# Substitutions in a minibinder against a bacterial lipoprotein-sorting protein

The target is a bacterial outer membrane lipoprotein-sorting protein.

Target sequence: MRDGVLDLPAVVRHFEDLYRSDSSISVAELTVTRPRRTQTMTLKSWTRGRDKSLIVLQEPVRDAGTSFLKVGSNLWNFLPRIRQTIRIPPSMMQASWMGSDFTNDDLVRESSFSEDYSSQLLGRSEEPAGWLVGFAAKPGLIGLWNRIELTLSDDGTIPLRTRYYDRKNRLARTMIWDEVREFDGRRLPVHMTLIPEDEPQHKTEMRYLSIAFDVAVPESTFSLSNLERHR

Starting binder sequence: GARRESFQRFVAAFDATGNTKPTKEELAAILAEQRDPSLSRDELRQLAREVAYFLRILLGIQFDSEDEFFDRVLRAAGL

Backbone model:
Amino acid sequence: MRDGVLDLPAVVRHFEDLYRSDSSISVAELTVTRPRRTQTMTLKSWTRGRDKSLIVLQEPVRDAGTSFLKVGSNLWNFLPRIRQTIRIPPSMMQASWMGSDFTNDDLVRESSFSEDYSSQLLGRSEEPAGWLVGFAAKPGLIGLWNRIELTLSDDGTIPLRTRYYDRKNRLARTMIWDEVREFDGRRLPVHMTLIPEDEPQHKTEMRYLSIAFDVAVPESTFSLSNLERHR
Amino acid sequence: GARRESFQRFVAAFDATGNTKPTKEELAAILAEQRDPSLSRDELRQLAREVAYFLRILLGIQFDSEDEFFDRVLRAAGL
């Protein structure tokens, strides 16, 4: 892609679709680091389209079966120990997801960079080396971020770093992407580290152990009745 | 039952605050207010354990012991 600078829309679409397919199944580890403790959880996830996902906690065994169902903008949590399903209130979308540095809003991911942001090539980055792409929130966008900066590899295909600036234009968090591997012919980072800028001793890491793209996932997977049956 | 209804009132009251970073004291005060006062001490202990579990999963709140939240709820209720 010698004309990658000239085809910014294609580079942005590639980034938006890197971890997406019509349907997918994945397994990942989530590690939450705090000054006094580090906790690792294993999650299995199913997705269909852009608006449906199911996440089921596999490890640790004490919490196995804990589940999160997204359908559109709604998020439900199944609590196996008390056998209750709780709809995550809309007021809590900006709250921490499972005590991590992700929010519930990150889990539901309602924004598309192309739809909500005006993209612009900002030039070269030196640390990390690559292309710097800016995303400015379009007028009227309701959301957390005023702007987002993405650093891409030289060929424009691999994210290296994302910086998120809040509505007061302060750097709020940074994501670092690394450990490129191949799944089903796609090259992508399988390790992501999210660092809140106001708590630099805190971090959350996501590590994909497996991703299966374009596998059949029945629509019935994404029902409340199925949510309460998962192990 | 009175325990399940108290749990549901706790969730609704917590949601109504809009507070995404509540303290343990604030959460205990909510449960102290929302609990059915007819609950026995053992029933309140069980309710507090269930709410503490919910808070750990939802928000990642760590309690130092199984009944830390129960003790905080008792203090908030003046019991």

All structures and binding outcomes here are computed, not measured.

## Helix 1, the loops and their target partners

The first design makes two binder substitutions, F14→Y and Q62→N. F14, in helix 1, packs against target M92, while the loop residue Q62 rests on target R37. Together they push predicted binding downward, so the starting design remains the running best. Y14 still meets M92, N62 hydrogen-bonds to R37, and binder K21 gains a salt bridge to target D198. These contacts do not explain the decline.

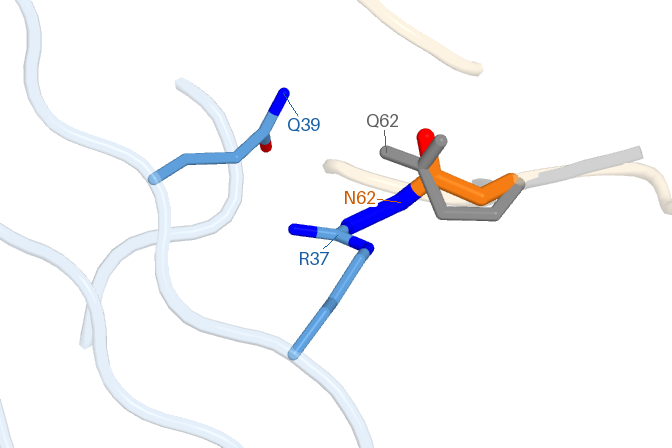
Q62→N beside target R37 and Q39, with the old side chain gray, the new one orange and target residues blue. Throughout, dashed lines are the polar contacts of just the one model drawn; a bond that most other predictions lack is treated as absent in the text.

Next come Q8→N in helix 1, where Q8 has no stable partner, and E50→D in helix 3, where E50 touches target I82. The model rates this an improvement, and it becomes the running best. D50 keeps its contact, N8 hydrogen-bonds to target Q84, and binder D15 adds a hydrogen bond to the backbone of target S91. The extra bonds may help, but neither substitution can be credited alone.

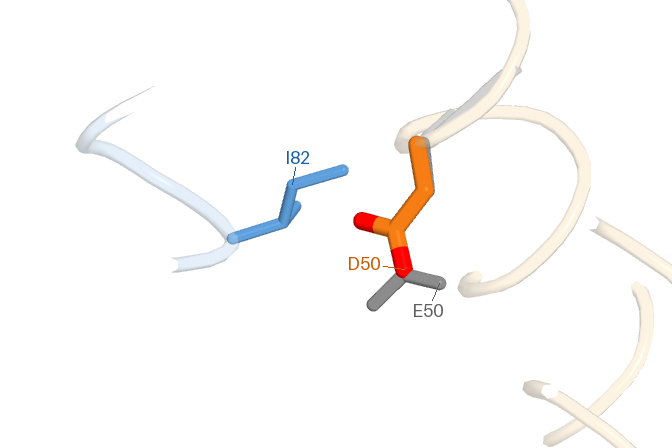
E50→D beside target I82.

T20→V alters a loop residue lying against target M92 and A95, and D50→A trims a neighbor of target I82. Predicted affinity goes down, and the pair is dropped. V20 keeps only A95, and A50 scarcely reaches I82. Both side chains become more hydrophobic, yet both lose packing, which may be the cost.

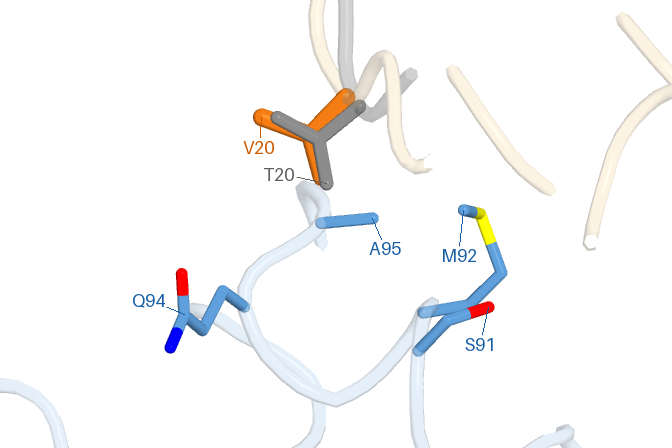
T20→V near target S91, M92, Q94 and A95.

R4→N replaces a helix 1 arginine that only grazes target Q84. As modeled, it appears to leave binding about the same, so R4 stays. N4 hydrogen-bonds to Q84 while binder N8 stops doing so, suggesting a simple exchange of partners.

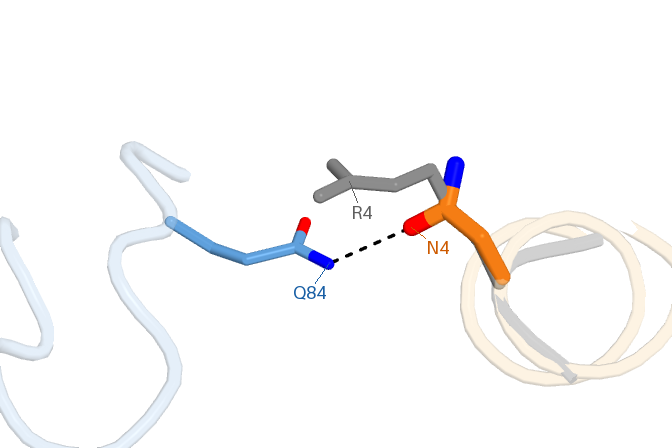
R4→N beside target Q84.

## Helix 3 and the surface around target L79

Y53→N and R56→K change neighboring turns of helix 3. Y53 packs against target L79, R81 and I82 and hydrogen-bonds to the R81 backbone. R56 forms a salt bridge with target D63, close to the target's positively charged R62 and R81. The variant shows greatly reduced predicted binding and is set aside. The model cannot place it reliably, so there are no new contacts to read. Losing the ring or altering the salt bridge could each be responsible.

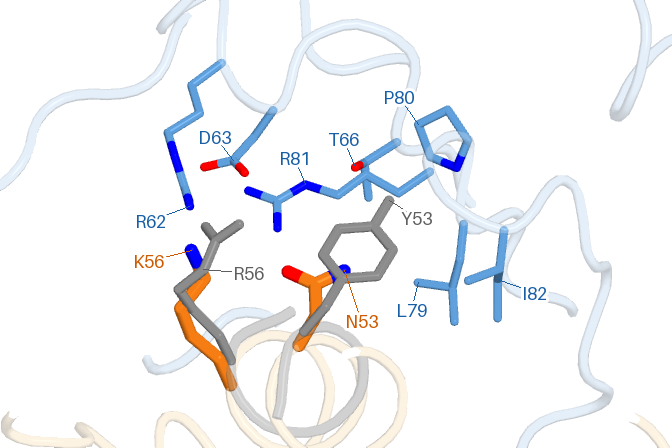
Y53→N and R56→K near target R62, D63, L79, R81 and I82.

F54→V shrinks a helix 3 side chain that touches target L79 and I86. Per the model, this probably enhances recognition, and it joins the running best. V54 keeps only L79, but binder V11 now reaches target I86, T20 reaches target Q94, and I57 reaches target D63. Binder N8 loses its hydrogen bond, and D15 loses two to target S91. The smaller residue may let the helices settle differently, trading polar contacts for packing.

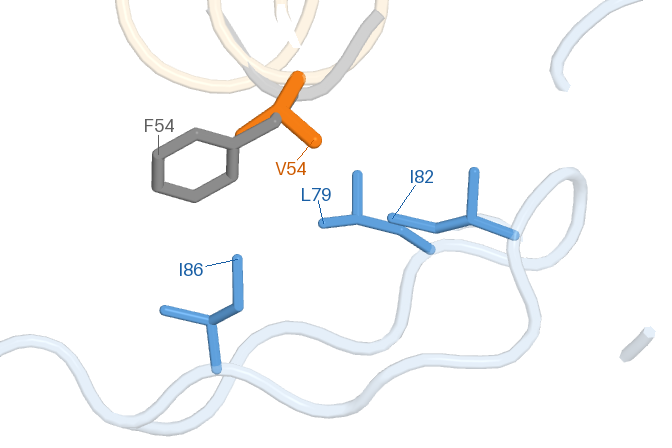
F54→V near target L79, I82 and I86.

R56→K now comes alone, changing the partner of target D63. It drives predicted binding sharply downward and is not kept. No reliable binding position emerges. Lysine preserves the charge, so arginine's longer reach or its flat guanidinium group, which can donate several hydrogen bonds, probably matters. This substitution alone could account for the earlier result with Y53→N.

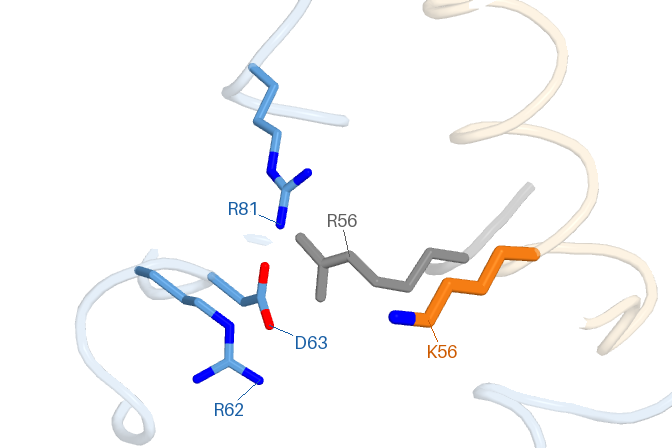
R56→K near target R62, D63 and R81.

D50→N removes a charge beside target I82, and Y53→F removes the hydroxyl from the residue bonded to the target R81 backbone. In the prediction this looks like a large step backward, and both are discarded. The complex is too uncertain to inspect. Phenylalanine cannot make that side-chain hydrogen bond, a plausible cause, although D50→N may contribute.

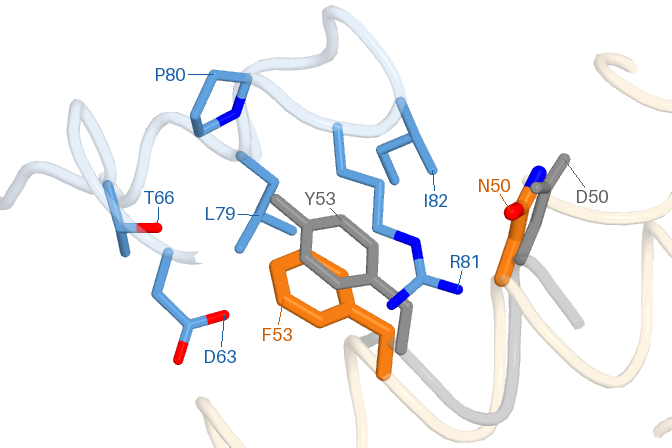
Y53→F and D50→N near target L79, R81 and I82.

## The target's P89–M92 loop and D63

F14→G removes the ring against target M92. It comes with D15→E, where D15 touches target P89 and uses its own backbone to hydrogen-bond to target S91. Computed affinity falls steeply, leaving the running best unchanged. G14 has no lasting contact, and E15 keeps only P89. Binder V11 loses target I86, and binder L58 loses a backbone hydrogen bond with target M98. Glycine both removes packing and tends to destabilize helices, making it a likely, though unproven, cause.

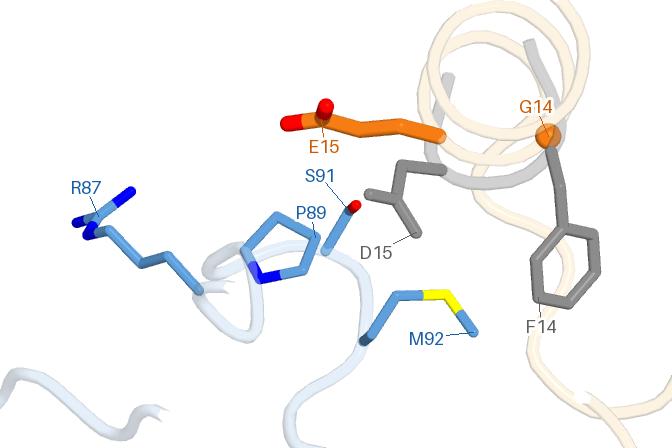
F14→G and D15→E near target R87, P89, S91 and M92.

R56→N puts a short, neutral amide in place of the arginine paired with target D63. The modeled change appears to impair binding severely and is not adopted. No dependable complex is predicted. Any relief from repulsion by target R62 and R81 seems to be outweighed by losing the salt bridge.

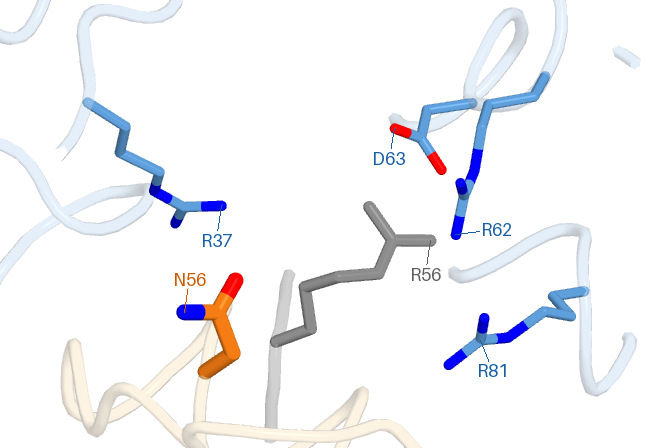
R56→N near target R37, R62, D63 and R81.

D50→S, beside target I82, is combined with R56→K, opposite target D63. This variant shows far weaker predicted binding and is dropped. Its placement is again unresolved. Since R56→K does this by itself, we learn only that serine at position 50 does not rescue it.

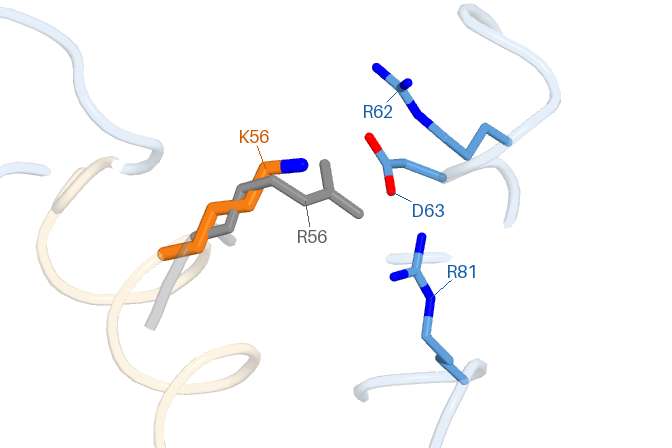
R56→K near target R62, D63 and R81.

D15→F replaces the acidic side chain against target P89 with an aromatic ring. According to the model, it probably improves recognition, and it becomes the running best. F15 packs against target I86, P89 and M92 and retains the backbone hydrogen bond to target S91. These three nonpolar side chains likely suit a ring better than a carboxylate, which is costly to remove from water.

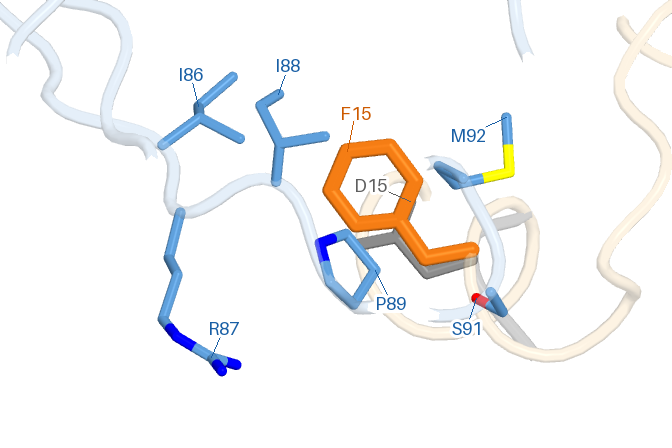
D15→F near target I86, P89, S91 and M92.

## Target Q84, R37 and L79

R4→Q changes a residue that now packs against and hydrogen-bonds to target Q84, while Q62→T shortens the neighbor of target R37. The pair moves predicted binding essentially nowhere and is not carried forward. Q4 keeps the hydrogen bond, and T62 only brushes R37. The lost packing seems to matter little.

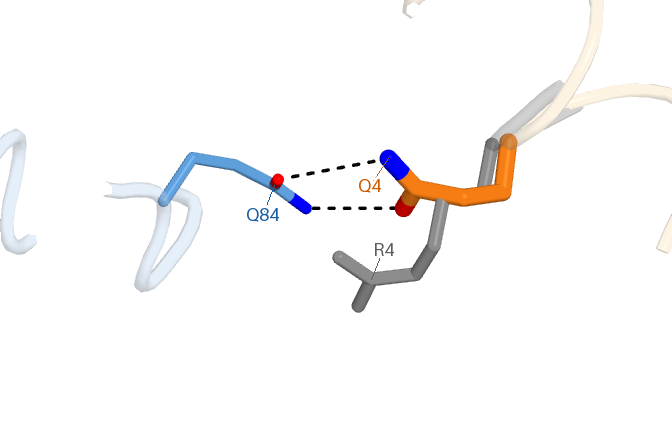
R4→Q beside target Q84.

V54→F restores the ring beside target L79, and Q62→E places a negative charge by target R37. In the model this looks like a wash, so the running best stands. F54 regains target I86, E62 forms a salt bridge with R37, and binder N8 bonds to target Q84 again. However, binder I57 loses target D63, and L58 loses target N77. The salt bridge may offset a cost of the ring, but the two effects cannot be separated.

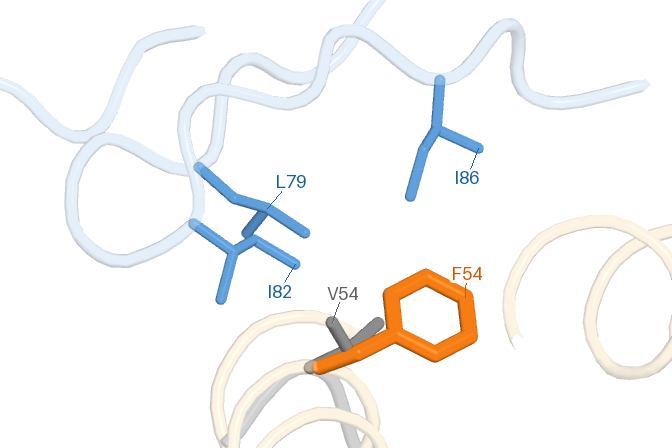
V54→F near target L79, I82 and I86.

R4→K and Q62→S revisit the partners of target Q84 and R37. Predicted affinity is roughly flat, and neither is kept. Both new side chains make only glancing contact, suggesting that these interactions contribute little.

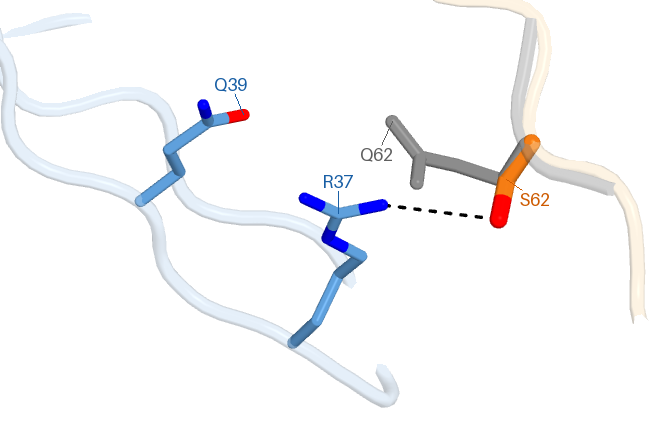
Q62→S near target R37 and Q39.

I57→V removes one carbon from a helix 3 residue touching target D63 and L79. Modeled binding appears largely unaffected, and I57 stays. V57 keeps L79 but loses D63, so that second contact is probably dispensable.

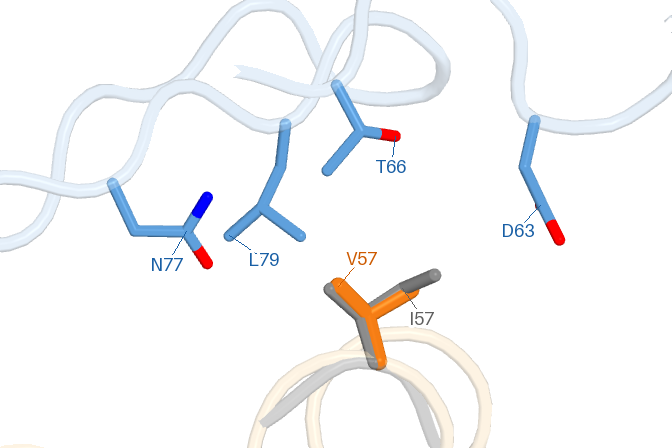
I57→V near target D63, T66, N77 and L79.

V54→T swaps a methyl for a hydroxyl in the residue against target L79. The variant shows little change in predicted binding, so V54 is retained. T54 still packs on L79, although binder L58 loses target I88. Threonine's similar branched shape probably explains the tolerance.

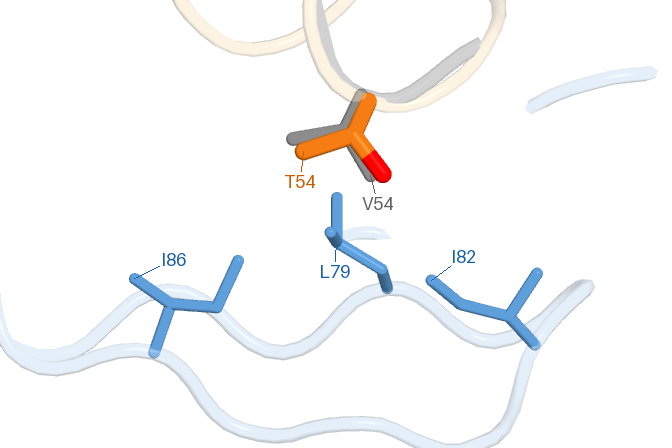
V54→T near target L79, I82 and I86.

## The whole interface

The best design overall carries Q8→N, D15→F, E50→D and F54→V. Its complex is modeled with confidence, and it is predicted to bind far better than the starting design.

Final binder sequence: GARRESFNRFVAAFFATGNTKPTKEELAAILAEQRDPSLSRDELRQLARDVAYVLRILLGIQFDSEDEFFDRVLRAAGL

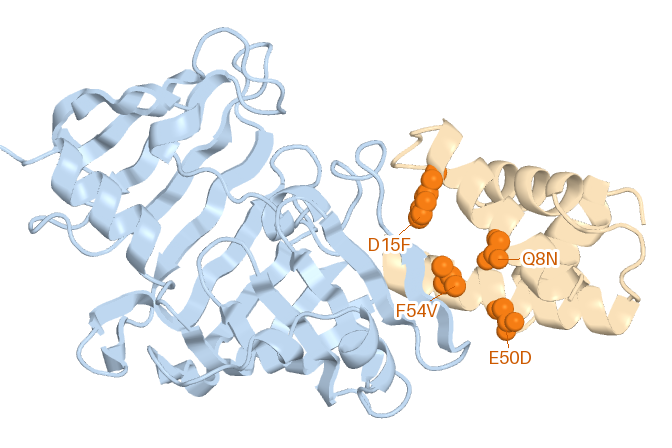
The final complex, with the target pale blue, the binder pale orange and the changed side chains as orange spheres.

On helix 3, the predictions favor arginine at binder position 56, paired with target D63. They support keeping Y53 against target L79, I82 and the R81 backbone, although it was never changed alone. Small, branched residues suit positions 54 and 57 beside target L79. On helix 1, they favor phenylalanine at 15 against target I86, P89 and M92, with V11 and F14 packing alongside. Binder positions 4 and 62 accept several polar residues.

The predictions argue most clearly against lysine or asparagine at 56. On evidence from paired substitutions only, they also discourage removing the ring at 14 or the hydroxyl at 53, or replacing D50 beside target I82 with alanine or asparagine.